Minibinder design against a DUF4440 domain-containing protein

The target is a DUF4440 domain-containing protein from Actinomycetes.

Target sequence: MLACDESFFGALLAADHDALGSILTHDFLIVDVMSGQVTGRDDLLAAVRSGELLFSEVAQYAGERSVRCRDRAAVVIGRTRMTMRFQGREATASSRYTHVYTRDGGRWRLMSAQRTPIAP

The starting design is a 74-residue minibinder: SREALERILARLREKGGRDFWIDLTEEEARALDELYEKIERSPRFGKSPQSLEELRRALERVLREGVPLEDVAS

Predicted structure:
Amino acid sequence: MLACDESFFGALLAADHDALGSILTHDFLIVDVMSGQVTGRDDLLAAVRSGELLFSEVAQYAGERSVRCRDRAAVVIGRTRMTMRFQGREATASSRYTHVYTRDGGRWRLMSAQRTPIAP
Amino acid sequence: SREALERILARLREKGGRDFWIDLTEEEARALDELYEKIERSPRFGKSPQSLEELRRALERVLREGVPLEDVAS
Repeated sequence: MLACDESFFGALLAADHDALGSILTHDFLIVDVMSGQVTGRDDLLAAVRSGELLFSEVAQYAGERSVRCRDRAAVVIGRTRMTMRFQGREATASSRYTHVYTRDGGRWRLMSAQRTPIAP
Repeated sequence: SREALERILARLREKGGRDFWIDLTEEEARALDELYEKIERSPRFGKSPQSLEELRRALERVLREGVPLEDVAS
């Protein structure tokens, strides 16, 4: 689960839509922190592939992650600082995130994500 | 590491099979991920755990009964 979590953020920073696609479940959903809009797997992958969504900074805070699991589900709560460009606008923010993982065999995949901004 | 898995097993034994979520340190989470990967590669070990009770049993086989994970059935 932590290796998958690190790979997710690494794929965003690298704009590696193929790696990102292998990390996400087919029914993956993410909630936008500002608008509350729900974005599906294929829409997120398309935005990364097209260059419409780019990250110039993704910093994870190792040792600050909370992990819990039960059966084939896991929840990771962690902290990042990210600089995102979307449609020509750039913003840097720190956030607390919740990632929900599911396991199939020996492999974890990201099923859902949401983040809360940390006020400066 | 073996010590991280021992701590997970102790935690599972303490709760007595009740429905709950186990909290993991980062070290424990990495050790658990490695365990699941090794079980997947060792079909003679049996099915991958689907519940905390099955996980407890798998940990007892590996840590207490000495069942090796690196043996691969041909």

The site centres on the target strand from V67 to R70, with M1, L2, E6 and R65 toward one end and D71, R72 and R103 nearby. The binder meets it with two loops and its second and third helices. Every structure and binding outcome described here is computed, not measured. Replacements are always in the binder, and each candidate is compared with the working design, the best so far.

1. With E26Y and R30K, predicted affinity falls. In the binder's second helix, E26 forms a salt bridge with target R65 and hydrogen bonds to the G63 and R65 backbone, whereas tyrosine only rests against L2. Lysine at 30 loses the arginine's salt bridge to target E6. Either lost charge pair could be responsible.

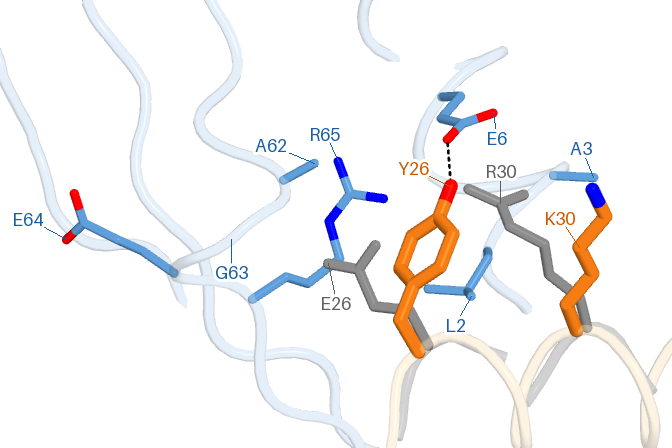
E26Y and R30K near target L2, E6, G63 and R65, with old side chains gray, new ones orange and target residues blue. Dashes in these pictures mark polar contacts in a single prediction; the discussion ignores those that don't recur across predictions.

2. P49Y is predicted to weaken binding sharply. This loop position keeps its backbone hydrogen bond to target R103, but neighbouring binder S48 loses its own bond to that arginine. Proline restricts backbone motion and may hold the loop in shape, while tyrosine adds bulk without a new contact.

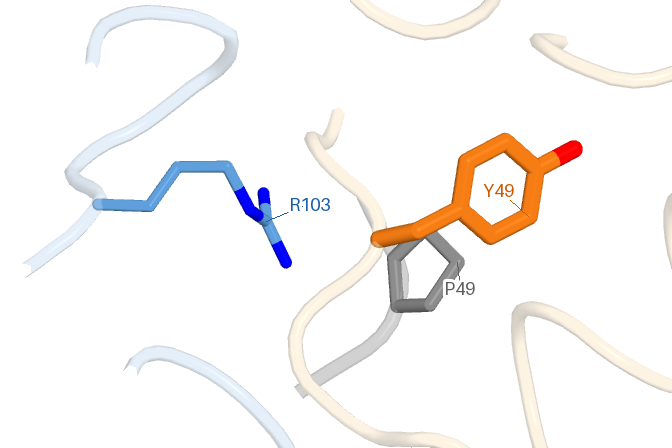
P49Y beside target R103.

3. L52F is predicted to be tolerated, with no clear gain. At this position in the third helix, the ring preserves leucine's packing on target R70 and the backbone hydrogen bond to D71, and also reaches C69. The replacement is not retained at this point.

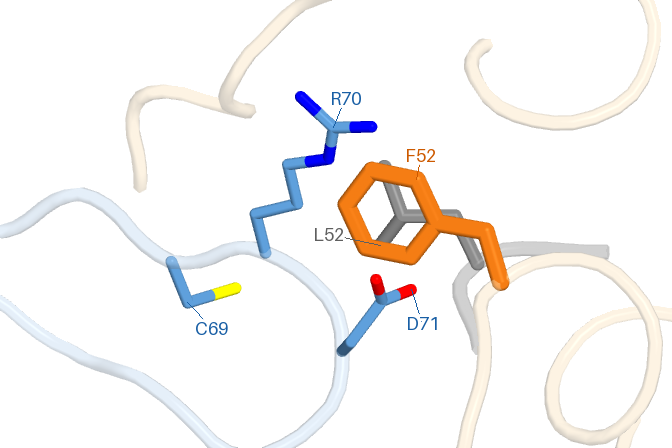
L52F with target C69, R70 and D71.

4. E40A leaves predicted affinity about the same. The glutamate, in the second helix, only grazes target G105 and G106, so there seems little for alanine to lose. The working design keeps E40.

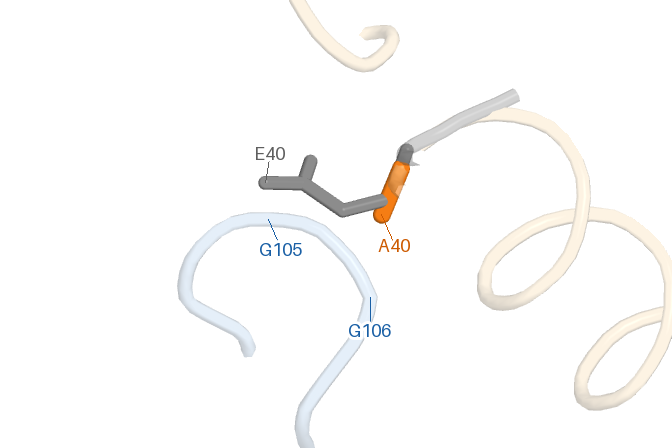
E40A near target G105 and G106.

5. With I22L, predicted affinity rises. Both residues lie against target C69 and form a backbone-to-backbone hydrogen bond with it, so the contacts do not explain the gain. Leucine branches farther from the backbone and may settle more easily into this loop. I22L enters the working design.

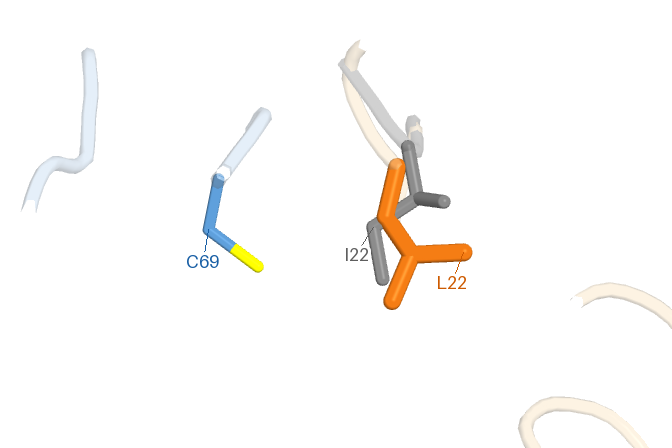
I22L against target C69.

6. E26D with P49T is predicted to be damaging. The shorter aspartate keeps the salt bridge to target R65 but loses the hydrogen bonds to the G63 and R65 backbone. Threonine keeps the backbone bond to R103, yet binder S48 loses its bonds to R103 and G105, and binder L24 leaves C69. New contacts from binder D33 and Y36 apparently do not compensate. Shorter reach, a looser loop or both may be the cause.

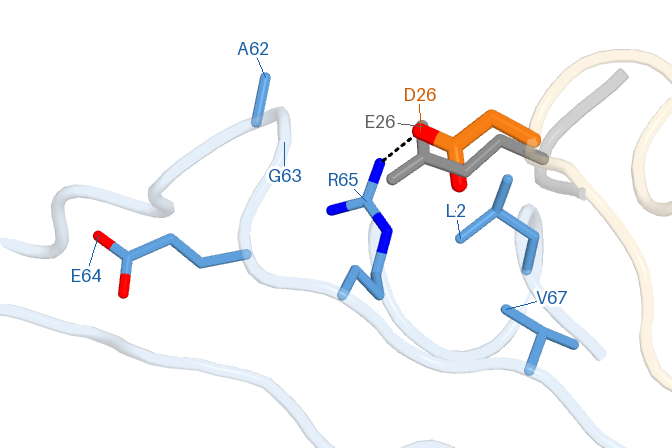
E26D near target L2, G63 and R65.

7. L22Y and Y36I together lower predicted affinity steeply. Tyrosine at 22 loses the backbone hydrogen bond to target C69 and only skims the strand, while binder L24 also loses C69. Isoleucine at 36, in the second helix, still lies against target R103 and adds G106. The disrupted strand pairing suggests the ring fits poorly at 22, though neither replacement is tested alone.

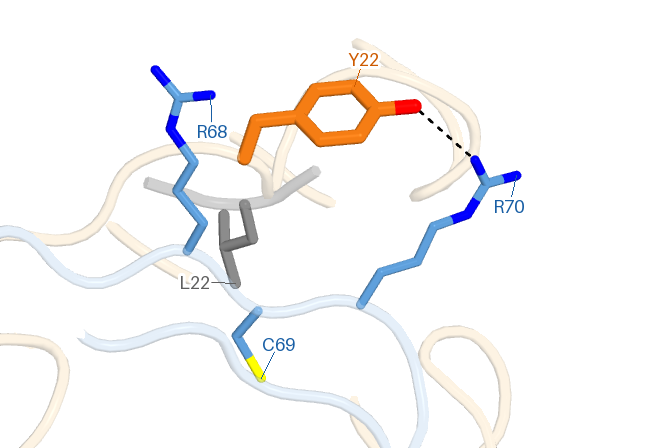
L22Y beside target R68, C69 and R70.

8. D19S combined with L52F is predicted to strengthen binding. In the loop, serine gives up aspartate's salt bridge with target R70 but packs against it and hydrogen bonds to D71, an acid that aspartate might repel. F52 covers target C69, R70 and D71, and binder Y36 gains a hydrogen bond to R103. Since L52F alone was neutral before I22L, the gain may come from serine or from the combination. Both are carried forward.

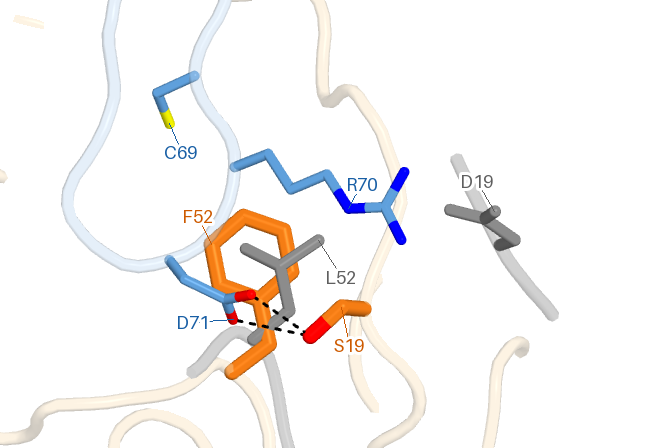
L52F and D19S around target C69, R70 and D71.

9. E34H and Q50E produce no clear change in predicted affinity. Helix position 34 has no lasting target contact with either side chain. At loop position 50, glutamate still lies against target R72 but loses glutamine's hydrogen bond, and forms no salt bridge despite the opposite charge. Neither replacement is kept.

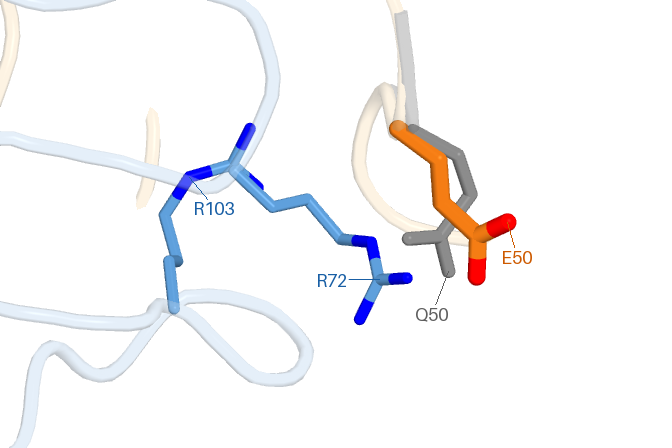
Q50E near target R72 and R103.

10. Q50E with A73V is predicted to be tolerated. Binder position 73, near the chain's end, makes no consistent contact before or after. Glutamate again loses the hydrogen bond to target R72, which suggests that this bond is dispensable. The working design stays as it is.

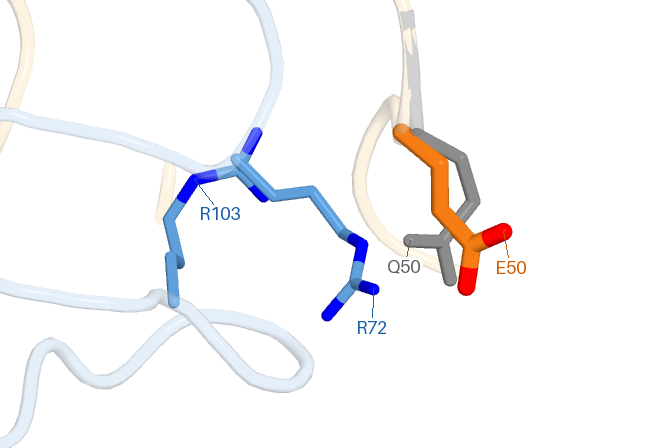
Q50E with target R72 and R103.

11. For F20E with Q50E, predicted affinity falls. Either residue at loop position 20 only brushes target C69 and R70, but adjacent binder S19 loses its contacts with R70 and D71. E50 again keeps only its packing on target R72. As Q50E was tolerated in two other pairs, F20E is the likelier cause.

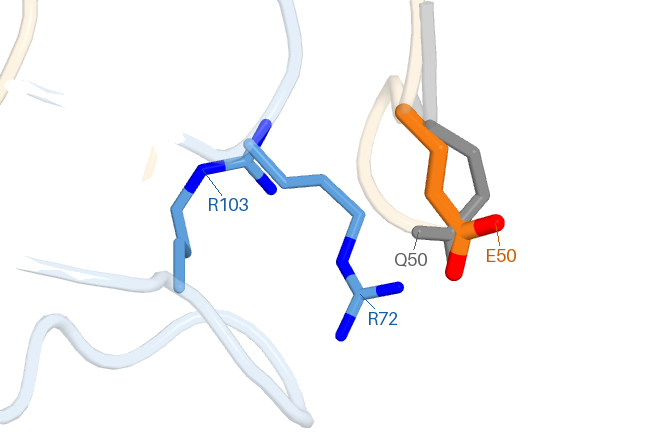
Q50E alongside target R72 and R103.

12. E40A, now in the updated working design, makes no appreciable difference to predicted binding. Here E40 touches target G106 and hydrogen bonds to its backbone. Alanine gives up that bond and most of the contact, while binder Y36 gains contact with target W108. The bond appears expendable, but the replacement is not adopted.

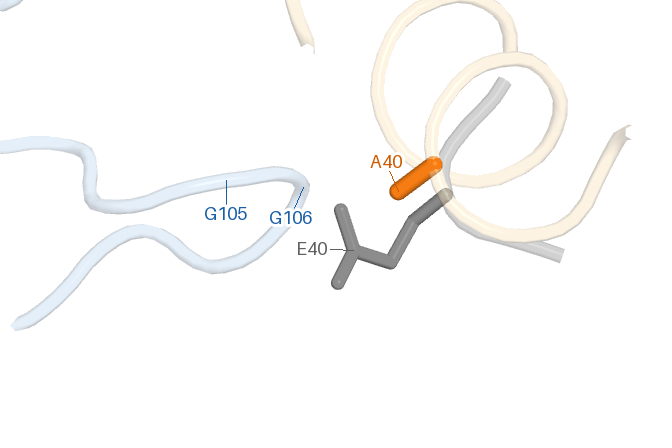
E40A beside target G105 and G106.

13. S51V with F52Y is predicted to be severely damaging. Valine adds packing from the loop onto target D71 and R72. Tyrosine hydrogen bonds to the target backbone at C69 and D71 but no longer packs on C69. Elsewhere, binder W21, L24 and A29 lose contact with target A73, C69 and M1, respectively, although E26 and L32 gain contacts. The hydroxyl or the bulkier valine may shift the binder away from its better fit.

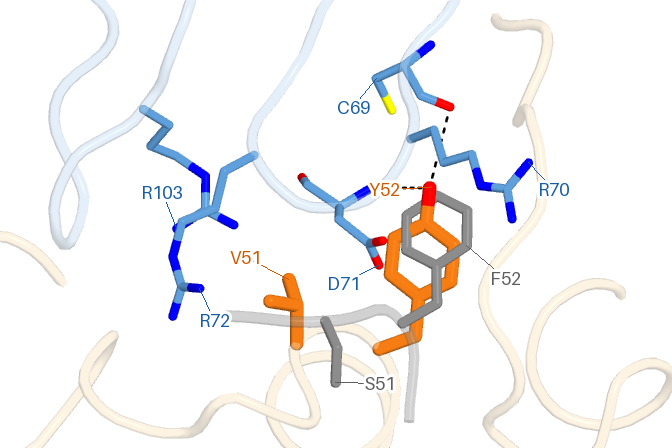
F52Y and S51V with target C69, R70, D71 and R72.

14. E40Q and Q50W are predicted to weaken binding. Glutamine preserves the hydrogen bond to the target G106 backbone and adds contact with G105. Tryptophan lies against target R72 without a hydrogen bond, while binder Y36 loses its bond to R103, and L24 and A29 lose C69 and M1. Since E50 also lacks the R72 bond and is tolerated, the indole's bulk is a more plausible cause, though it is not isolated.

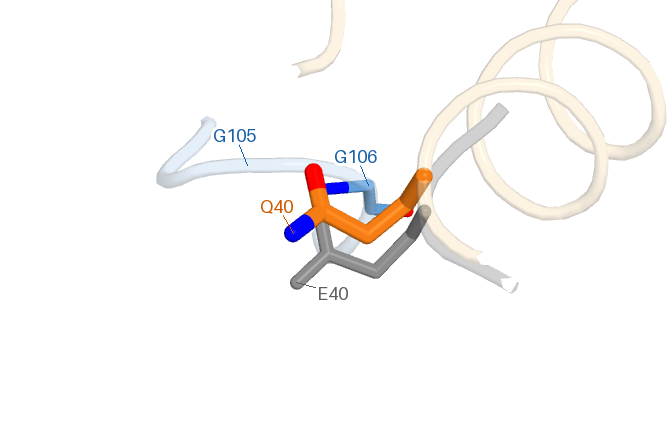
E40Q near target G105 and G106.

15. With W21D and A29Y, predicted affinity falls drastically. No reliable bound arrangement emerges, so the new contacts are unknown. In the working design, the W21 indole spreads from its loop across target R68, C69, R70, A73 and V75, a surface that a small acid could hardly cover. A29, in the second helix, sits against target M1 and L2, where tyrosine may not fit. Either change could be enough.

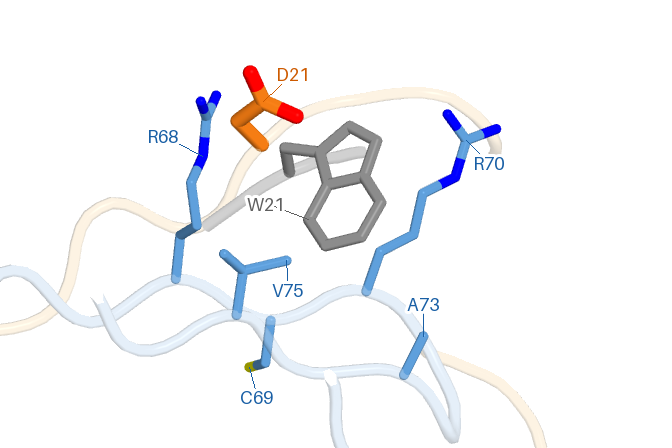
W21D, laid onto the working design's pose, with target R68, C69, R70, A73 and V75.

16. F20E alone is predicted to be damaging, which supports the reading of candidate 11. Position 20 hardly meets the target with either side chain, yet binder S19 again loses target R70 and D71, and F52 loses its packing on D71. Phenylalanine probably supports the binder's own loop, helping its neighbours stay in place.

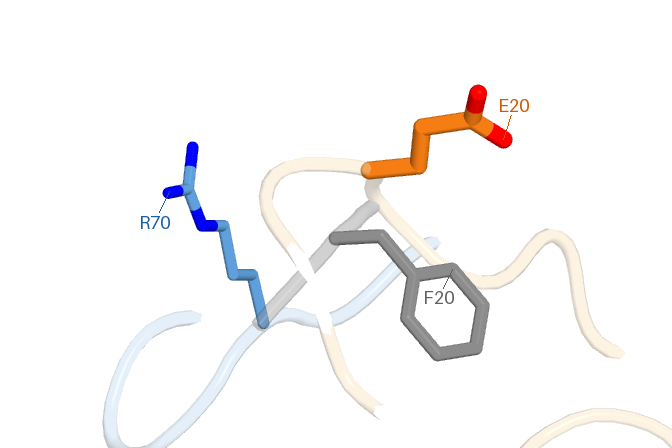
F20E near target R70.

The best design overall is candidate 8, carrying D19S, I22L and L52F. It has a confidently modelled interface and is predicted to bind much better than the starting design.

Final sequence: SREALERILARLREKGGRSFWLDLTEEEARALDELYEKIERSPRFGKSPQSFEELRRALERVLREGVPLEDVAS

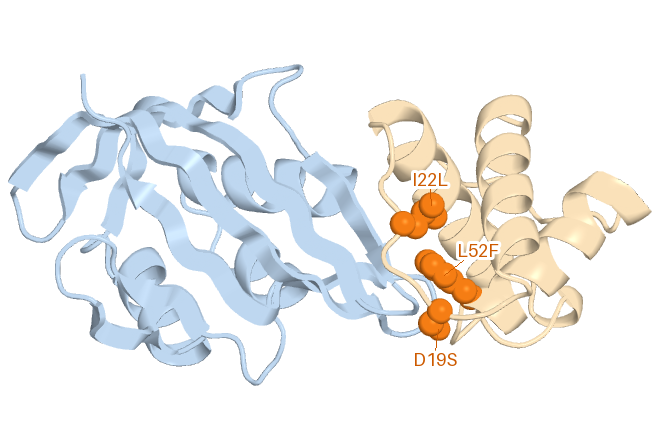
The whole final complex, with the target pale blue, the binder pale orange and side chains that differ from the start as orange spheres.

The predictions favor a binder that pairs its backbone with the target strand, through L22 to C69 and L24 to V67, and covers the adjoining surface with the large aromatic W21. Leucine is preferred to isoleucine at 22. A small polar S19 together with a nonpolar ring at 52 suits the target's C69 to D71 stretch. The binder's D23, E26 and R30 supply complementary charges for target R68, R65 and E6. Small A29 sits against the target's N-terminus, D33 hydrogen bonds to that terminus and W108, and Y36 and P49 engage R103.

The clearest changes to avoid, on these predictions, are an acid in place of F20 and tyrosine in place of P49. Evidence from paired replacements also argues for keeping W21, E26 and R30, and against tyrosine at 22, 29 or 52, valine at 51 and tryptophan at 50. Binder positions 34, 40 and 73 appear permissive for the replacements tried. Added contacts alone do not ensure a rise in predicted affinity, and a residue that scarcely touches the target can still matter.